Q: The target is crossover junction endodeoxyribonuclease RusA from Moraxellaceae: MSEKLIFSEVLPFPPSVNKYWRMGKTWDGKRVTHLSSEAKTFTKEVAVIVAKKAGTTYSAKRLKGEFILHPKTKTKIDIDNRLKGLLDAMQKAYLYADDEQFDEITIRRGSVIKGGSVEVRIWEI

The starting nanobody, numbered sequentially, is: EVQLVESGGGVVQPGGSLRLSCVASRIDYRLDFMAWYRQTPGNQRDWLATILDSGSSIYADSVKGRFTVSRDNAKNTVYLQMNSLRPEDTALYYCRDFIDGYWGQGTLVTVSS

A: All structures and binding effects here are model predictions, so experiments might show something different.

Q: Is predicted binding lower or higher after the binder swaps S54T and F98Y?

A: Higher, so this variant becomes the parent. In CDR3, Y98 rests against target A47 and A93 as phenylalanine did, and neighbouring binder I99 gains a backbone hydrogen bond to target K92. Position 54 in CDR2 makes no lasting contact either way. Tyrosine keeps the ring and adds a hydroxyl, but neither swap is tested alone.

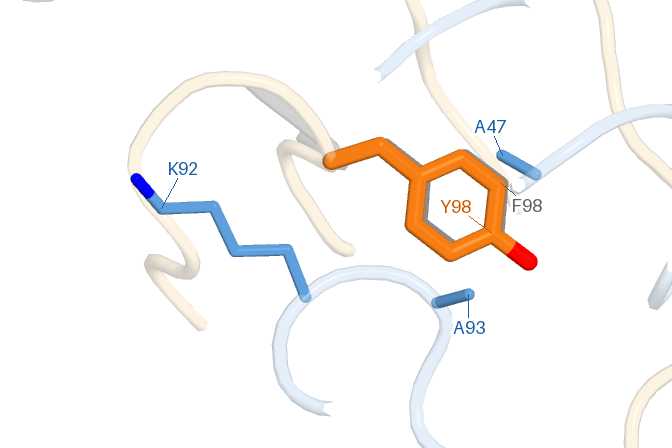
F98Y beside target A47, K92 and A93, with the old side chain gray, the new one orange and target residues blue. Here and below, any dashes link polar atoms that lie close in one sampled model; the description keeps to bonds found in a majority of the models.

Q: Do S57T and I58D hurt or help?

A: They hurt predicted binding. In CDR2, I58 lies against target V48 and K52, while aspartate trades that packing for a salt bridge to K52. Binder position 57 stays unengaged, and framework Q44 loses a hydrogen bond to the target's T56 backbone. Although binder R45 gains contact with target Y94, the gains apparently fall short here.

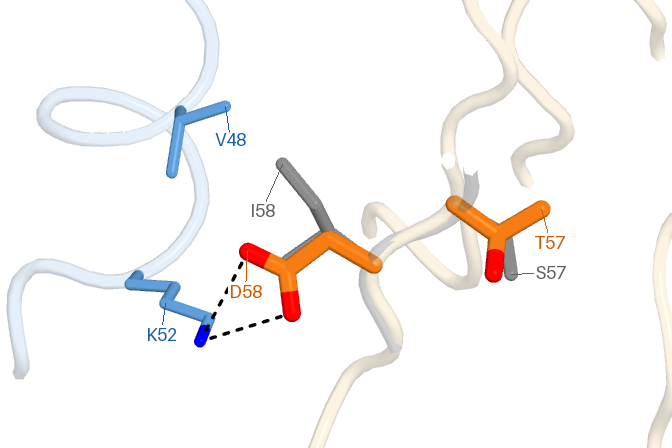
I58D and S57T near target V48 and K52, with the old binder overlaid on the new pose.

Q: Is the variant with D28N, D53T and I58V worth pursuing?

A: No, it is predicted to bind far worse and has no reliable placement. In the parent, D28 hydrogen-bonds to target W27, D53 forms a salt bridge with target K44, and I58 meets target V48 and K52. Removing two negative charges and trimming the packing could all contribute.

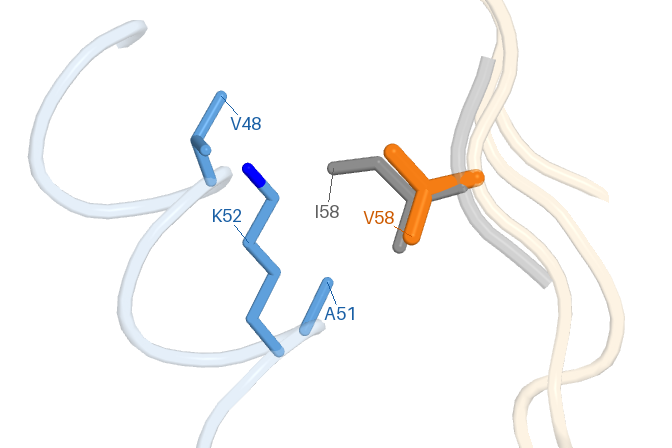
I58V with target V48, A51 and K52.

Q: Is binding lower or higher after R26L, I99L and D100S?

A: Neither; the prediction is essentially unchanged, and the parent stays. Leucine at 99 keeps target K40, exchanges K44 for T43 and lacks the backbone bond to K92. The other swaps remove only glancing contacts with target W27 and K92, while binder F33 gains target T43. A similar hydrophobic side chain seems tolerable at 99.

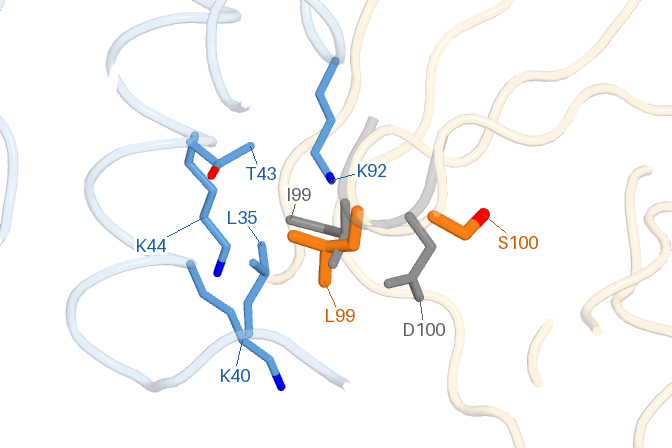
I99L and D100S with target L35, K40, T43, K44 and K92.

Q: Do T50K and I58Y help or hurt?

A: They hurt badly in the model. In CDR2, K50 presses on target A51, which threonine only grazed, and Y58 contacts target A51 and K52 instead of V48 and K52. Binder L52 gains target V48, but binder W47 loses its A51 contact, and binder Q44 and I99 lose hydrogen bonds. The larger residues may crowd this target helix.

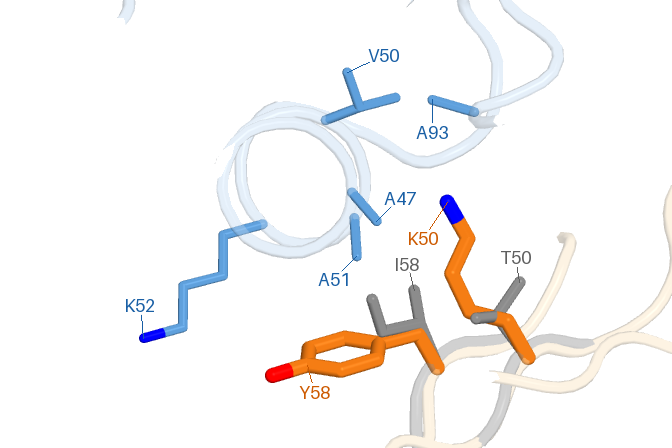
I58Y and T50K near target A47, A51 and K52, with the old binder overlaid on the new pose.

Q: Is combining R26H, D53W and R96S worthwhile?

A: No, expected binding is far worse, with no dependable pose. The parent's R96 hydrogen-bonds to the backbone of target Q91 and K92 and leans on target Y94, a reach serine lacks. D53W also removes a salt bridge to target K44, whereas binder R26 only brushed target W27.

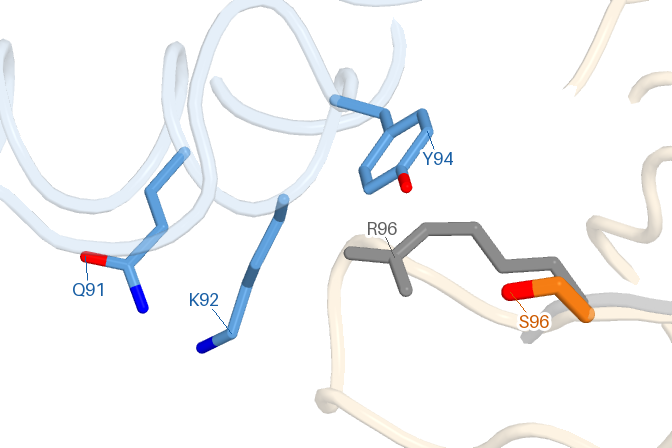
R96S with target Q91, K92 and Y94, overlaid on the parent's pose.

Q: Does binding rise or fall with D32F, D53S and I99M?

A: It falls sharply in the prediction, and the binder's position becomes uncertain. Binder D32 and D53 both pair with target K44, and neither replacement carries a charge. The swap at 99 also alters a residue touching that lysine, so the blame cannot be divided.

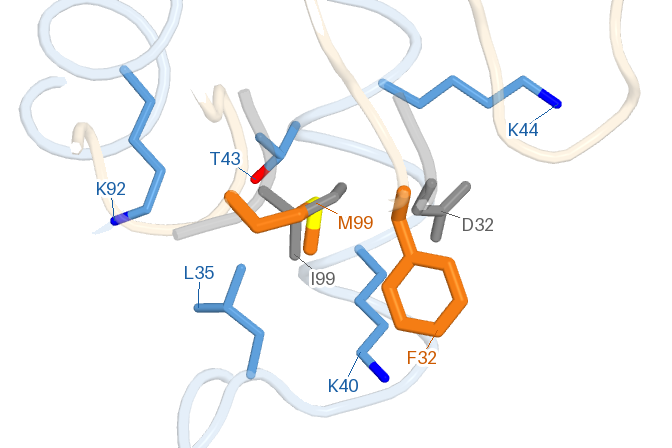
I99M and D32F with target L35, K40, K44 and K92.

Q: Do T50Y and D100N hurt or help?

A: They hurt modelled binding. Where T50 skimmed target A51, tyrosine lies against target V48; binder position 100 still just grazes target K92. Binder Q44 and I99 lose hydrogen bonds, and binder W47 leaves target G55. Bulk at 50 may again disturb contacts elsewhere.

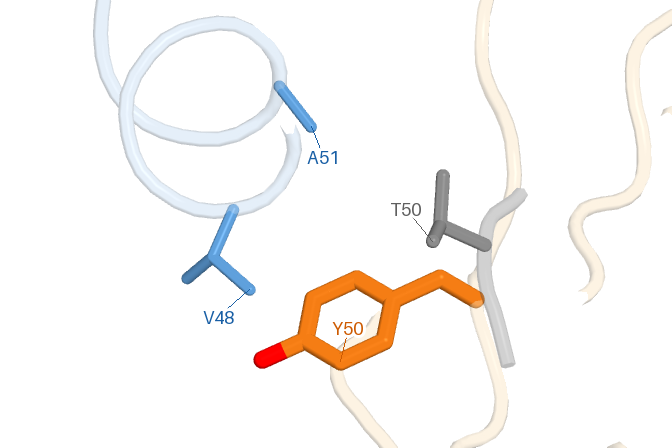
T50Y with target V48 and A51.

Q: Is the variant with R30I, F33A and I58D worth pursuing?

A: Yes, it is predicted to bind far better and becomes the parent. In CDR1, F33 covered target K44, A47 and V48, while alanine keeps only K44. Binder position 30 has no stable contact either way, and D58 gives up isoleucine's packing, scarcely reaching target K52. These contacts do not explain the gain. I58D also appeared in a weaker variant, so its companions seem to matter.

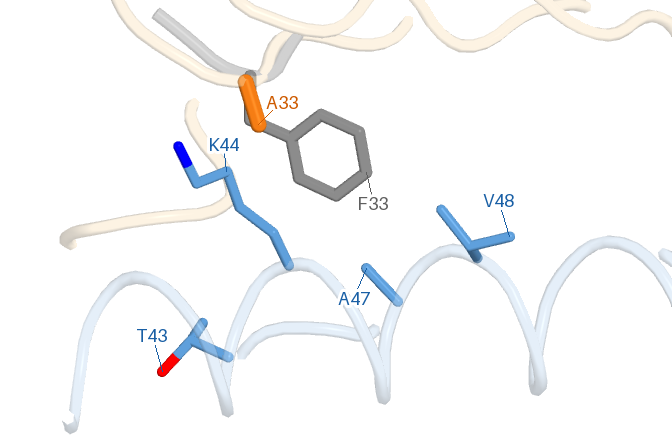
F33A with target T43, K44, A47 and V48.

Q: Is binding lower or higher after T50Q and R96T?

A: Much lower, by prediction. T96 loses arginine's hydrogen bonds to the target's Q91 and K92 backbone and its packing on Y94, and binder Y98 loses target A93. Binder Q50 merely brushes target V48 and A51. Losing arginine is the likelier cause, though it is not isolated.

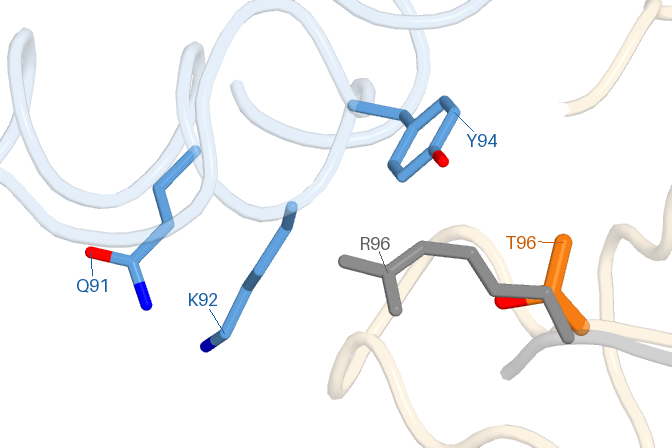
R96T with target Q91, K92 and Y94.

Q: Do D58R and G101A help or hurt?

A: They hurt computed binding. R58 settles against target V48 in place of aspartate's faint contact with target K52, and A101, like glycine, hardly meets target K92. Binder D46 loses target T56, and binder R96 loses target Q91 and Y94. A positive charge near K52 may be unwelcome.

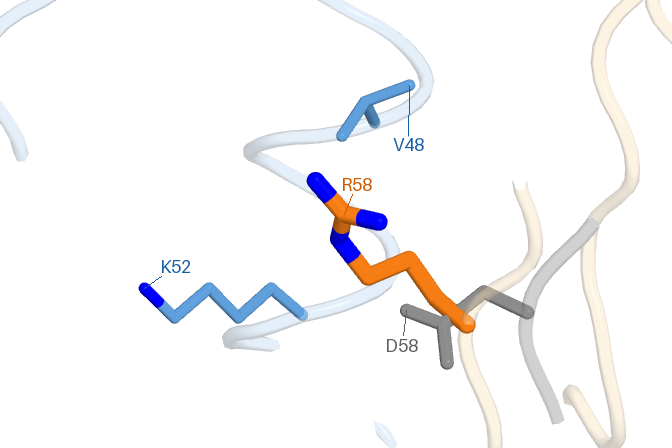
D58R with target V48 and K52.

Q: Is L52R with I99V worth taking further?

A: No, it is expected to bind far worse. Valine retains target K40, K44 and the backbone bond to K92, but no longer reaches L35. Binder L52 grazed target K44 and V48; arginine packs against V48, and binder D32 adds packing on K44. The shorter side chain at 99, or a positive charge near that lysine, may be responsible.

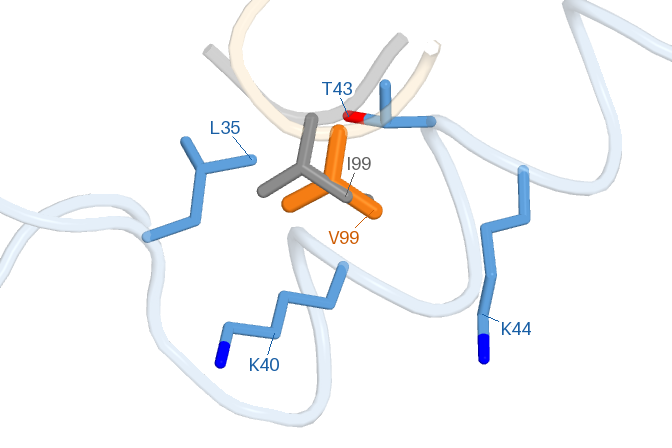
I99V with target L35, K40, T43 and K44.

Q: Is binding higher or lower with T50V, L52Y and Y98D?

A: Far lower in the model, which finds no convincing pose. The parent's Y98 covers target A47 and A93, small nonpolar residues that probably suit a ring better than a carboxylate. Binder T50 and L52 made only light contacts, though their replacements could also interfere.

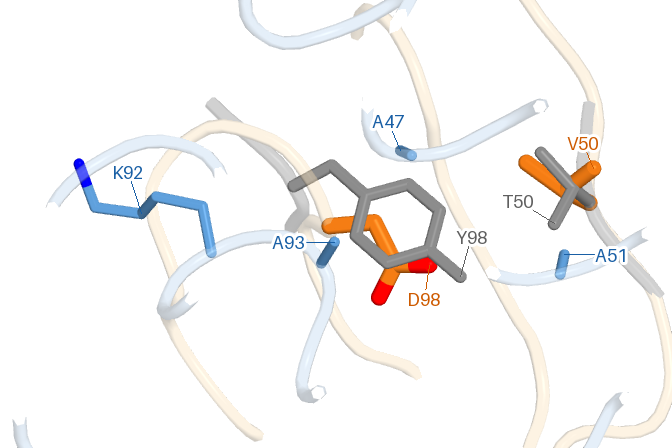
Y98D and T50V with target A47, A51, K92 and A93, overlaid on the parent's pose.

Q: Do D32S, D53G and R96G hurt or help?

A: They hurt predicted binding severely, leaving no trustworthy pose. They remove both acidic partners of target K44 and the arginine that holds the target's Q91 and K92 backbone. Serine and glycine supply neither the charge nor the reach.

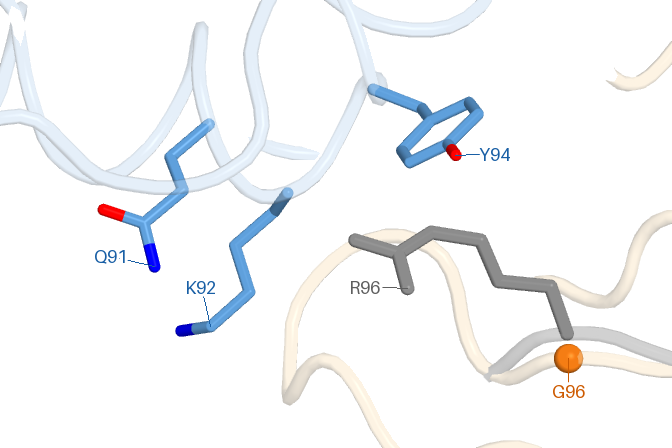
R96G with target Q91, K92 and Y94, overlaid on the parent's pose.

Q: Is the A33W and Y98Q variant worth pursuing?

A: No, modelled binding is far worse and the placement is uncertain. Tryptophan adds bulk where binder A33 meets target K44, while glutamine removes the ring lying on target A47 and A93. Either crowding or lost packing could account for it.

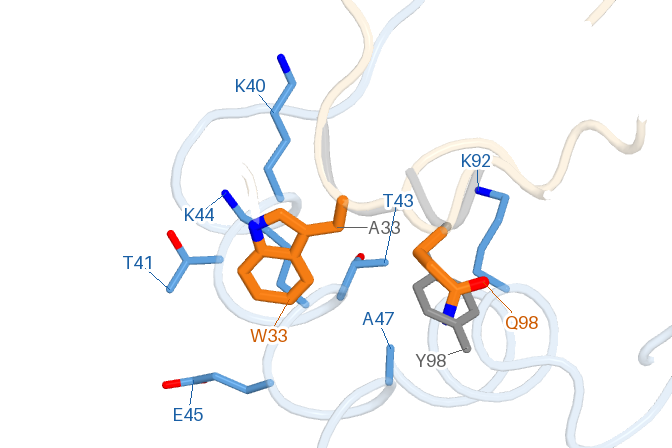
Y98Q and A33W near target T43, K44, A47 and K92, overlaid on the parent's pose.

Q: Is binding lower or higher after D58K and G101Y?

A: It is predicted to be much lower, without a reliable pose. Binder D58 and G101 only skim target K52 and K92, respectively. The new lysine may repel K52, and tyrosine may not fit where glycine sat in CDR3.

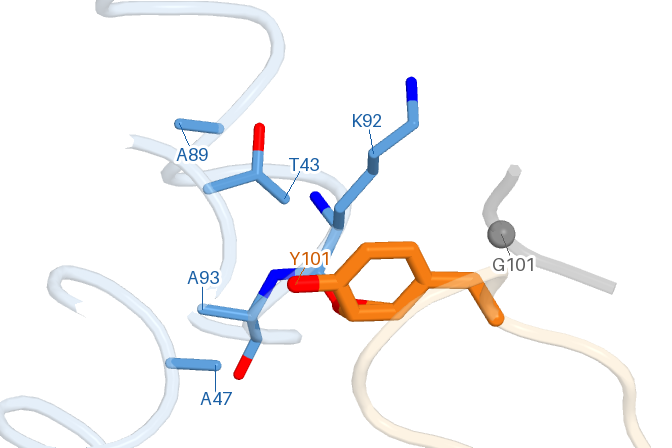
G101Y with target T43, A47, A89, K92 and A93.

Q: Do D32R, D53N and G101N help or hurt?

A: They hurt greatly in the prediction, and no clear pose emerges. Of the two aspartates paired with target K44, one turns positive and the other neutral, plausibly replacing attraction with repulsion. G101N also adds a side chain near target K92.

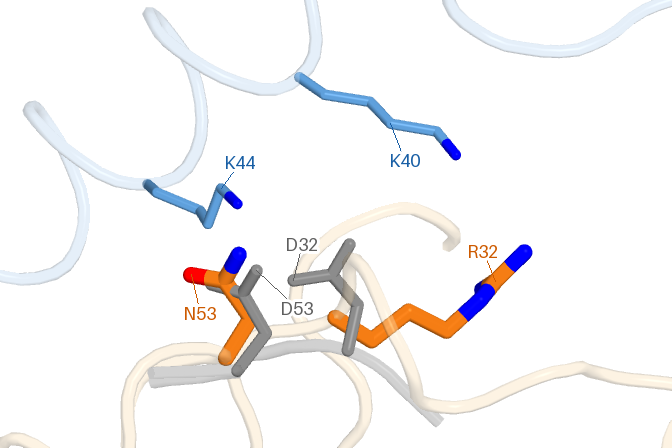
D53N and D32R with target K40 and K44, overlaid on the parent's pose.

Q: Which design is best overall?

A: The one carrying R30I, F33A, S54T, I58D and F98Y, predicted to bind far better than the start, with a confidently modelled interface: EVQLVESGGGVVQPGGSLRLSCVASRIDYILDAMAWYRQTPGNQRDWLATILDTGSSDYADSVKGRFTVSRDNAKNTVYLQMNSLRPEDTALYYCRDYIDGYWGQGTLVTVSS

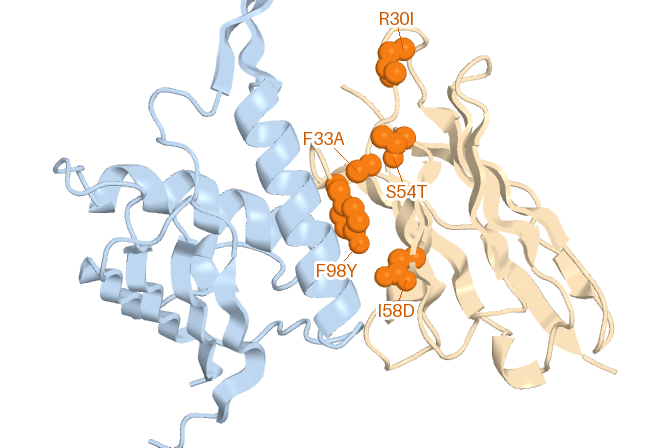
The final complex, with the target pale blue, the binder pale orange and side chains that differ from the start as orange spheres.

Q: What does this target want from a binder?

A: The predictions favor aspartates at binder positions 32 and 53 to pair with target K44, and arginine at 96 to hold the target's Q91 and K92 backbone. They favor an aromatic ring at 98 over target A47 and A93, and a hydrophobic residue of isoleucine's size at 99 against target L35, K40 and K44. The framework contributes too: Y37 and W103 meet target Y94, while Q44, D46 and W47 meet target Y58, T56 and A51, respectively.

They disfavor removing those charged anchors, enlarging binder positions 50 or 101, placing tryptophan at 33, and adding positive charge at 52 or 58. Every variant combines swaps, so each single-position preference remains an inference.